Side-chain replacements in a minibinder against a Stage 0 sporulation protein A homolog

The starting design was a 63-residue minibinder, modelled with its first strand lying along a loop of the target, a bacterial Stage 0 sporulation protein A homolog. None of these binders was made or tested; all structures and binding effects are predictions.

Target sequence: MIDIYYVEDDENIARIVKEYLEQRSCRVSVFHTIAAAQKAFEGHVPAAALVDWNMPDGRGDSLCRWIRSRWKELPLIFLTVRGDSRDIVSGFENGADDYVVKPFELEVLYSRVRALLRRAGNVPEQYLSCDSVRLDQNRMMVFCGEEEITLSQSEYQLLLLLIRNKGKTVTRERILQQLWDSNGSYVNDNTLTVTMKRLREKLHNPSCIKTIRSFGYRMEDTL

Starting binder sequence: QFRRLYLVPLRKPGSKEVKYVVIEVQTEEDDKEIRRLLALLQEDPDDEEVHRQMYELYKRIYQ

The two are predicted to dock like this:
């Protein structure tokens, strides 16, 4: 259970984001003002903080300076409106680790949180596995044996879909639908074929990923 | 079930004020539309027609 402080003054946004993250092994405490957040930090230090830039009692960068003066390595993410380079520069100058620009899909926010927590080592281990391939959903990390494998977003999502359906054939149509076609652009079988080839090569051509001719792909243990 | 959550800008017709809201998208058709509009806002964050379409999408989903 990952303890997160979320500093956000909009009650509806805060509730929805809190619920979203709490379904994903987080415990989220929401603070609607900078002052309330500071008081909470004095009583308990979370694993990470999400700070909205505009707050009723000040700007998020003042909170960042205050936090960083006390906890030099606490993961901090700022949420801001896209296109203001002064906010980006100011955020990093005050110690933010990452910056998420509105608008965004909530899954992107969660990805950024997991990436920061992975570097800090505070993420509980939750693995999906097939043979020597392991996928840690919370950290968005993939291993083959003890080797960490760096995947592109498409390769990671393809592996996640296959390993979540271990033992079942996933059709090419379903893969294309879930990973590419649902994004509002047309893609074809060549995109999937290339992505699968790259995924296999990065995983050292594992026997556990099988092509099911005319249907799709399946991951299964090869014992 | 198809379900995605987006934090998106809303600008009511005739207003210059932008407010951010969360939209829950439950169909692939609406998901394609919201991603199209978000890509256009990345190119021009002040595009009046894109903001109008985002508002109409929000209204349709919640009414």
């Amino acid at each position: 259970m990952i303890d997160i402080y979320y500093v956000e003054d909009d009650e509806n946004i805060a509730r929805i984001v809190k619920e979203y993250l709490e379904q994903r092994s987080c415990r989220v405490s929401v603070f609607h003002t900078i002052a309330a957040a500071q008081k909470a930090f004095e009583g308990h230090v979370p694993a990470a903080a999400l700070v909205d830039w505009n707050m009723p009692d000040g700007r998020g960068d003042s909170l960042c300076r205050w936090i960083r003066s006390r906890w030099k390595e606490l993961p901090l993410i700022f949420l801001t409106v896209r296109g203001d380079s002064r906010d980006i520069v100011s955020g990093f100058e005050n110690g933010a680790d990452d910056y998420v620009v509105k608008p965004f899909e909530l899954e992107v926010l969660y990805s950024r949180v997991r990436a920061l927590l992975r570097r800090a080592g505070n993420v509980p281990e939750q693995y999906l596995s097939c043979d020597s391939v392991r996928l840690d959903q919370n950290r968005m990390m993939v291993f083959c044996g003890e080797e960490e494998i760096t995947l592109s977003q498409s390769e990671y999502q393809l592996l996640l879909l296959l390993i979540r359906n271990k033992g079942k054939t996933v059709t090419r149509e379903r893969i294309l639908q879930q990973l590419w076609d649902s994004n509002g652009s047309y893609v074809n079988d060549n995109t999937l074929t290339v992505t699968m080839k790259r995924l296999r090569e990065k995983l050292h051509n594992p026997s556990c990923i099988k092509t099911i001719r005319s249907f799709g792909y399946r991951m299964e243990d090869t014992l | 079930q198809f379900r995605r959550l987006y934090l998106v800008p809303l600008r009511k017709p005739g207003s210059k004020e932008v407010k951010y809201v969360v939209i829950e998208v439950q169909t692939e058709e609406d998901d394609k539309e919201i991603r199209r509009l978000l890509a256009l806002l990345q190119e021009d964050p002040d595009d009046e027609e894109v903001h109008r379409q985002m508002y109409e999408l929000y209204k349709r989903i919640y009414q």

In that first strand, binder L5 and L7 formed backbone-to-backbone hydrogen bonds with target L106 and F104, respectively. L5 also rested against target Y20 and L106, and L7 against target I13, K102 and F104, while binder Y6 met target E105 and binder P9 met target P103. From the second strand, the binder's own Y20 touched target V81 and K102, and its V22 touched target I16. The binder's first helix brought L38 against target P103.

Each design below was made from, and compared with, the best one up to that point, called the current lead.

The first design replaced Y with W at binder position 20, where the tyrosine lay against target V81 and K102. The replacement was predicted to be binding-neutral, and the starting design remained the current lead. Tryptophan kept target K102, left V81 and reached I13 and P103, perhaps an exchange of roughly equal value in this setting.

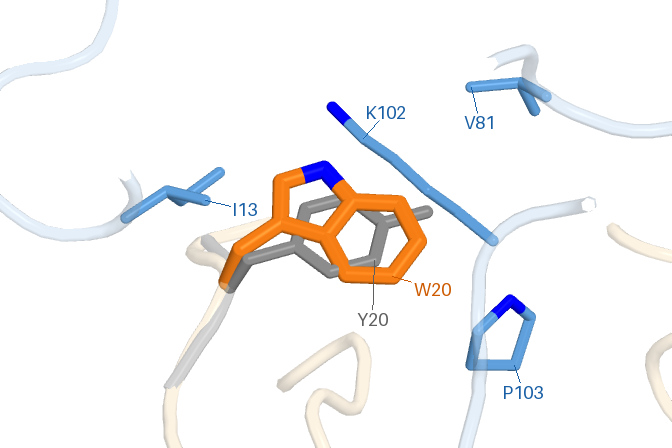
Y to W at position 20 near target I13, V81, K102 and P103, with the old binder laid onto the new pose, the old side chain gray, the new one orange and target residues blue. In every panel, a dashed line is a polar contact in that particular model; a bond that most other predictions lack is treated as absent in the text.

Next came L to R at position 7, whose leucine sat among target I13, K102 and F104. For predicted binding, this was very harmful, and it was dropped. The binder could no longer be placed reliably on the target. A long, positively charged side chain probably suited neither the nonpolar isoleucine and phenylalanine nor the like-charged lysine.

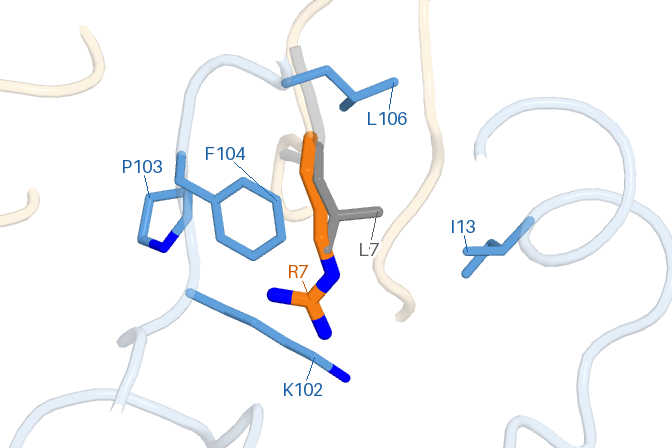
L to R at position 7, laid onto the earlier design's pose, with target I13, K102, P103, F104 and L106.

R to V at position 4 changed a first-strand residue that only grazed target E105. Carrying it, the binder was expected to bind much like the current lead, so arginine stayed. Valine settled against E105, but this closer contact with a charged residue apparently offered little.

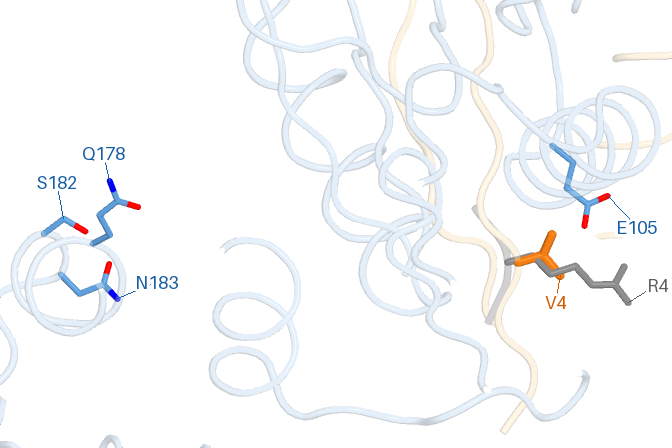
R to V at position 4, with target E105, Q178, S182 and N183.

R to G at position 35 removed a side chain in the first helix that had no lasting contact with the target. The prediction was that this variant might well bind as tightly as the current lead, and it was not kept. Glycine made no steady contact either. Elsewhere, binder R4 gained a salt bridge to target E105, with no evident net benefit.

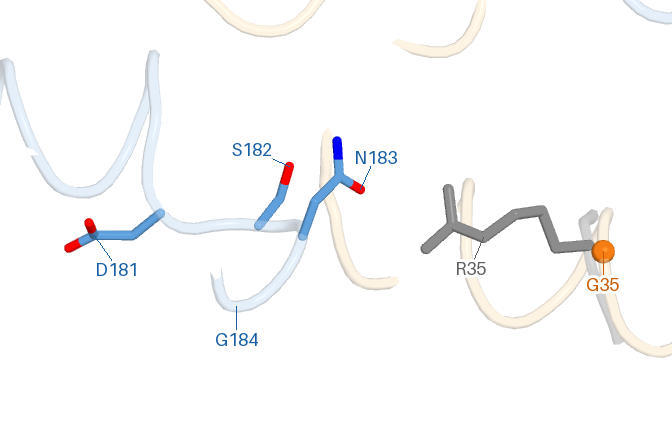
R to G at position 35, with target D181, S182, N183 and G184.

In the same helix, L to I at position 38 altered the residue resting on target P103. In the model this looked like an improvement, and the design became the current lead. Isoleucine still touched P103, but now binder V8 and L41 did too, and binder Q42 hydrogen-bonded to that proline's backbone. Isoleucine is the same size as leucine but branches closer to the backbone, a difference in shape that may have let its neighbours close around the proline.

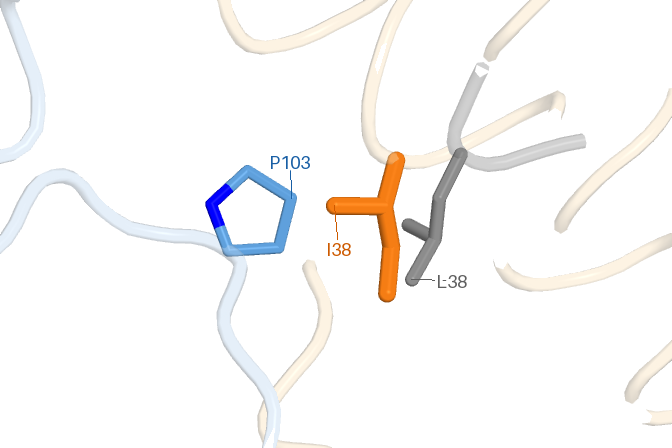
L to I at position 38, beside target P103.

I to K at position 38 then put lysine in place of the isoleucine on target P103. This was a large predicted loss for binding, and isoleucine was retained. No dependable bound arrangement emerged. A likely reason is that enclosing a charge beside the proline ring would strip it of water without supplying a partner.

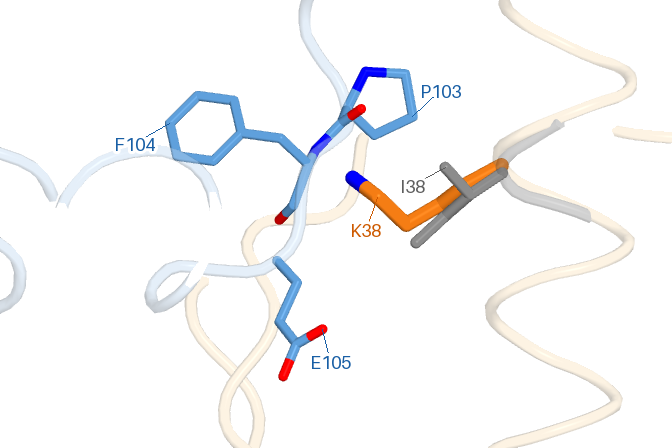
I to K at position 38, laid onto the earlier design's pose, with target P103, F104 and E105.

Y to W at position 20 was tried again, now alongside I38, in a binder whose tyrosine touched target I13, V81 and K102. For modelled binding it was beneficial, and this design became the current lead. Tryptophan lay against target I13, K102 and P103, and its backbone hydrogen-bonded to target N12. Binder Q42 gained a hydrogen bond to the backbone of target V101, while a salt bridge between binder R35 and target E105 was lost. Since the same replacement had been neutral with L38, the larger ring probably paid off only with the closer fit around P103.

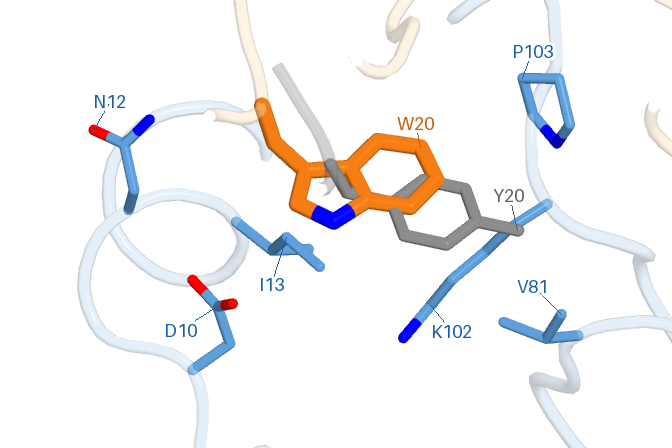
Y to W at position 20, with target D10, N12, I13, V81, K102 and P103.

K to R at position 32 exchanged one positive side chain for another at a helix site with no regular target contact. With it, the binder was predicted to be about equal to the current lead, which stood. Arginine found no steady partner either, consistent with a position outside the interface.

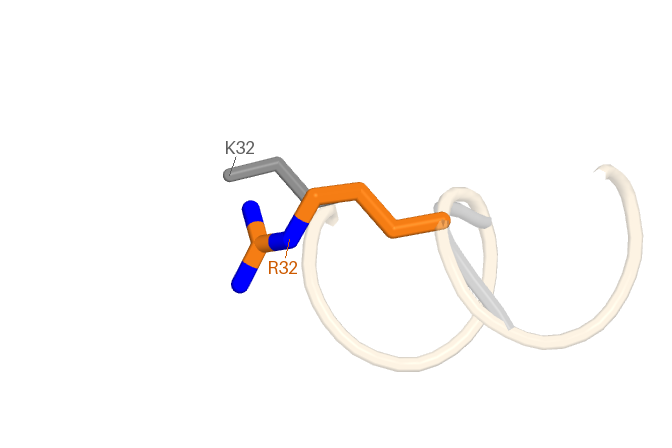
K to R at position 32, with the old binder laid onto the new pose and no target residue near enough to draw.

R to Y at position 4 replaced an arginine that by now lay against target E105. Taken alone, this variant was expected to bind less tightly than the current lead, and it was set aside. Tyrosine only brushed E105. Valine had held that contact and been tolerated in the starting design, so a poorly fitting ring seems a likelier cause than the missing charge alone.

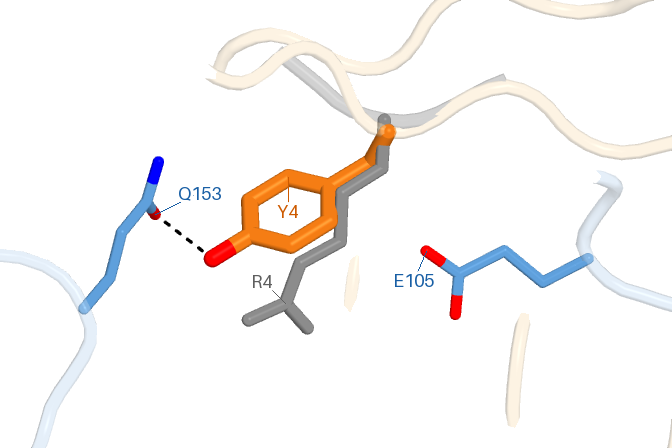
R to Y at position 4 near target E105 and Q153, with the old binder laid onto the new pose.

I to N at position 38 swapped the isoleucine on target P103 for a polar residue of similar size. In the prediction it looked like a step backward, and isoleucine stayed. Asparagine still reached P103, but an amide, which favors hydrogen-bonding partners, was probably a poorer match for the proline's hydrocarbon ring.

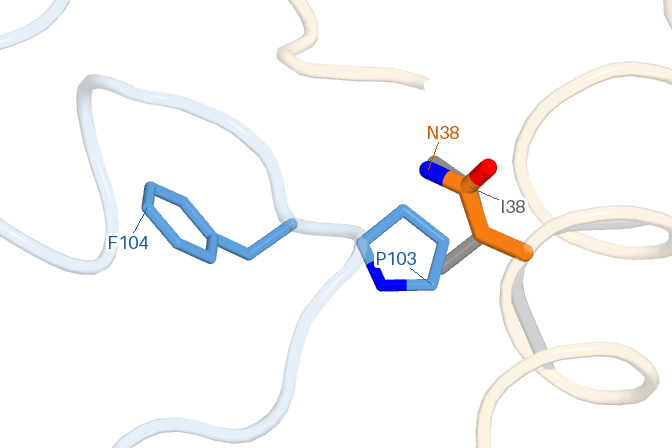
I to N at position 38 near target P103 and F104, with the old binder laid onto the new pose.

W to S at position 20 put a small polar residue where tryptophan spanned target I13, K102 and P103. The computed result was a large loss for binding, so tryptophan was kept. Serine made only glancing contact with target D10 and I13. Binder Q42 lost its contact and hydrogen bond with target V101, and binder L7 traded target I16 for K102. A new salt bridge from binder R4 to target E105 did not compensate. The broad ring seems to have both covered target surface and steadied other contacts.

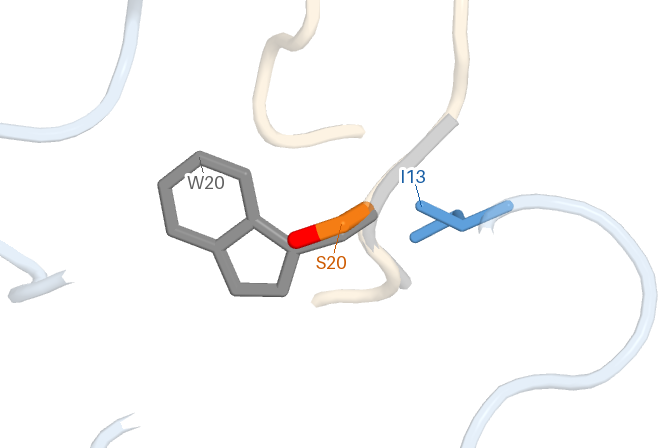
W to S at position 20 near target I13, with the old binder laid onto the new pose.

I to W at position 38 brought an aromatic side chain to the spot where isoleucine met target P103. For binding, this was predicted to be severely harmful, and it was not carried forward. The model gave no trustworthy placement of the binder. Tryptophan was presumably too bulky, which suggests that size mattered here as well as nonpolar character.

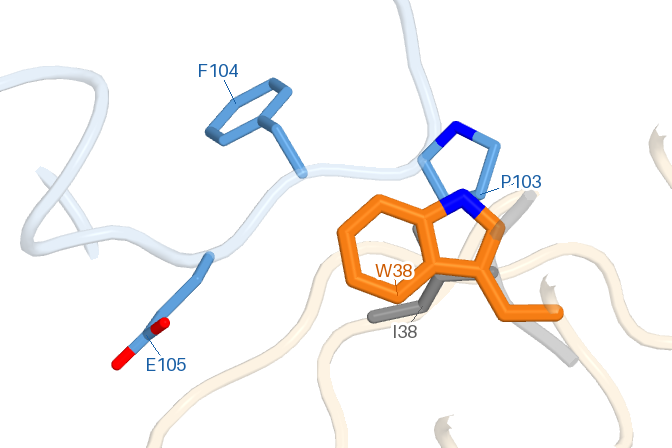
I to W at position 38, with target P103, F104 and E105.

On the second strand, V to Q at position 22 changed the residue touching target I16. Carrying it, the design was predicted to be a stronger binder than the current lead, and took its place. Glutamine kept I16 and also reached target L106. Its extra length probably allowed it to bridge the two; although its tip is polar, its carbon stem can lie against nonpolar neighbours.

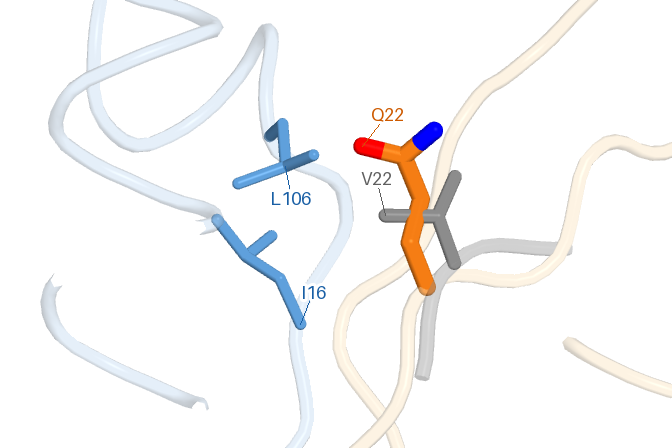
V to Q at position 22, with target I16 and L106.

E to D at position 43 shortened an acidic helix residue that had no persistent target contact. By the prediction, this variant might well bind as tightly as the current lead, so glutamate remained. Aspartate also stayed off the target and had the same charge, which probably left the interface little to respond to.

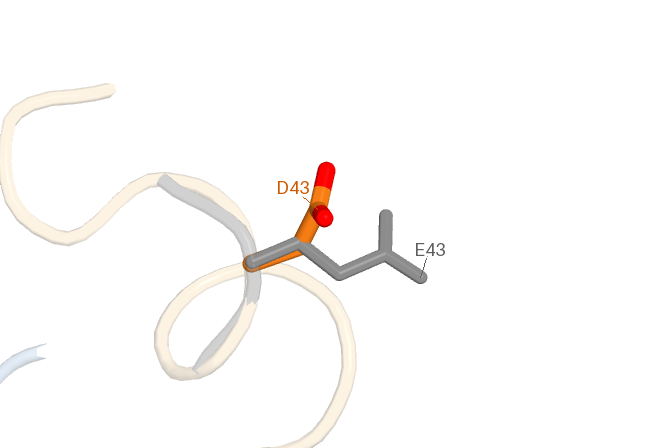
E to D at position 43, with no target residue near enough to draw.

P to Y at position 45 replaced a loop proline lying against target V81 and R82. The modelled outcome looked like a wash, and proline stayed. Tyrosine held V81 but not R82, suggesting that this part of the interface could accept some rearrangement.

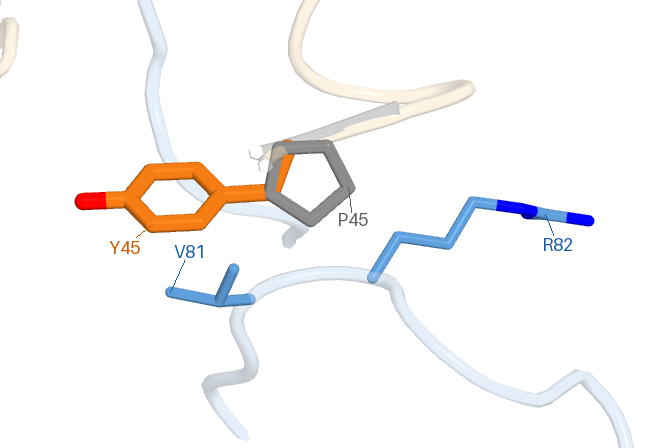
P to Y at position 45, with target V81 and R82.

V to S at position 8 changed a first-strand residue in contact with target P103. It was computed to be binding-neutral and was not adopted. Serine scarcely reached the proline, so valine's contact there was probably a minor one.

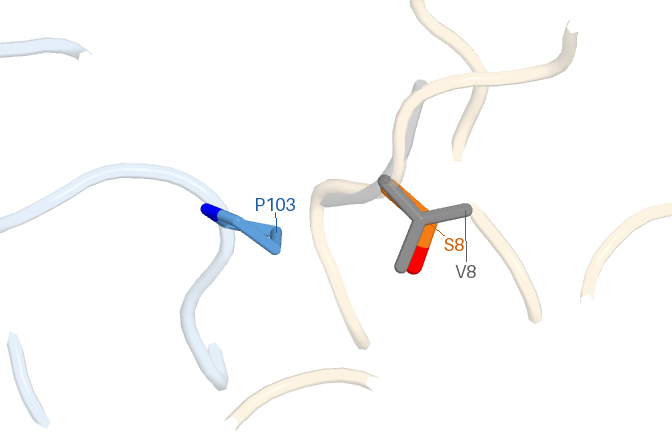
V to S at position 8, beside target P103.

R to K at position 35 revisited a helix arginine with no stable target contact in the current lead. For predicted binding, the replacement was inconsequential, and arginine remained. Lysine skimmed target E105, and binder D46 gained a salt bridge to target R82. Such charge pairs often add little when water competes for them, which may have been the case here.

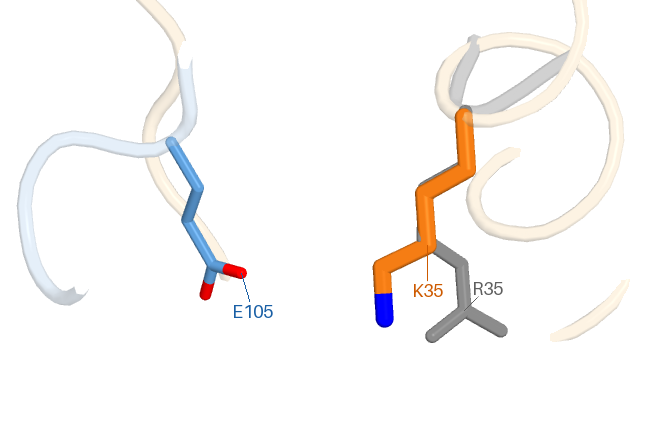
R to K at position 35, beside target E105.

Y to L at position 6 replaced the first-strand tyrosine resting on target E105. With leucine, the design was expected to be a weaker binder than the current lead, and tyrosine was kept. Leucine still touched E105, but binder V8 lost target P103 and binder P45 lost target V81. Meanwhile binder W20 gained V81, and binder R4 formed a salt bridge with E105. These mixed changes do not clearly explain the result, though the flat ring may have helped seat the strand.

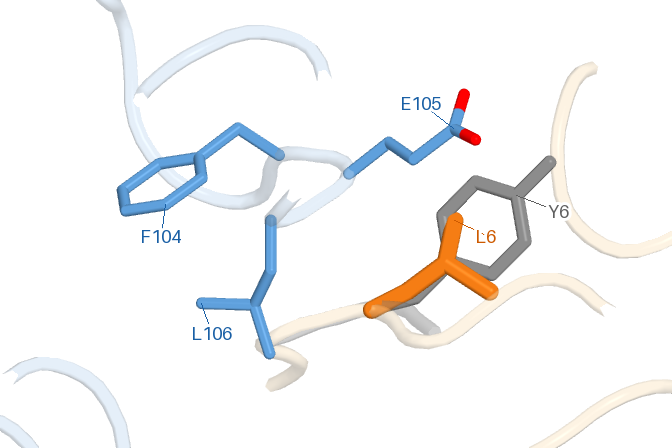
Y to L at position 6 near target F104, E105 and L106, with the old binder laid onto the new pose.

The best design overall carried L to I at position 38, Y to W at position 20 and V to Q at position 22. It was predicted to bind far better than the starting design, and its interface was modelled with confidence.

Final binder sequence: QFRRLYLVPLRKPGSKEVKWVQIEVQTEEDDKEIRRLIALLQEDPDDEEVHRQMYELYKRIYQ

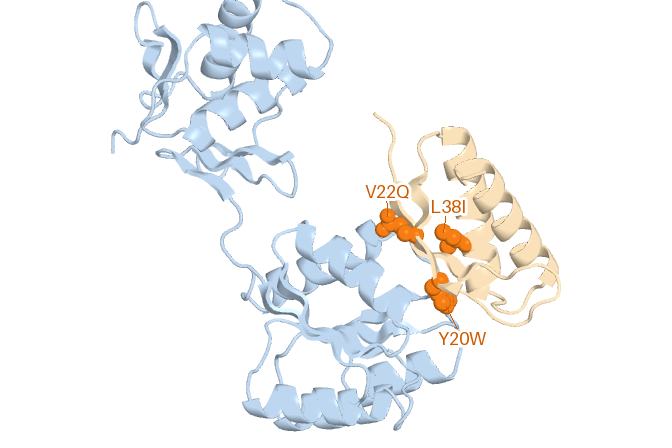
The whole final complex, with the target pale blue, the binder pale orange and the side chains that differ from the start as orange spheres.

For this target, the predictions favored a binder strand paired through its backbone with target F104 and L106, here from L5 and L7. Leucine suited binder position 7, against target I13, I16 and F104, whereas arginine was strongly disfavored. Tyrosine was preferred to leucine at position 6, and arginine to tyrosine at position 4, both beside target E105.

They also favored surrounding target P103, here with binder V8, P9, W20, I38 and L41, while binder Q42 hydrogen-bonded to the backbone of target V101 and P103. Position 38 called for a medium-sized, branched, nonpolar side chain, with isoleucine ahead of leucine and the polar, charged and bulky alternatives all disfavored. Position 20 called for a large aromatic ring, best supplied by tryptophan once I38 was present, and fared much worse with a small polar residue. At position 22, glutamine's reach across target I16 and L106 was preferred to valine. The replacements tried at positions 8, 32, 35, 43 and 45 made little difference, and no design that gained a salt bridge as its contacts shifted was shown to benefit from it. Above all, the predictions favored close fit around the target's proline and the neighbouring nonpolar surface, with charge kept out of positions 7 and 38.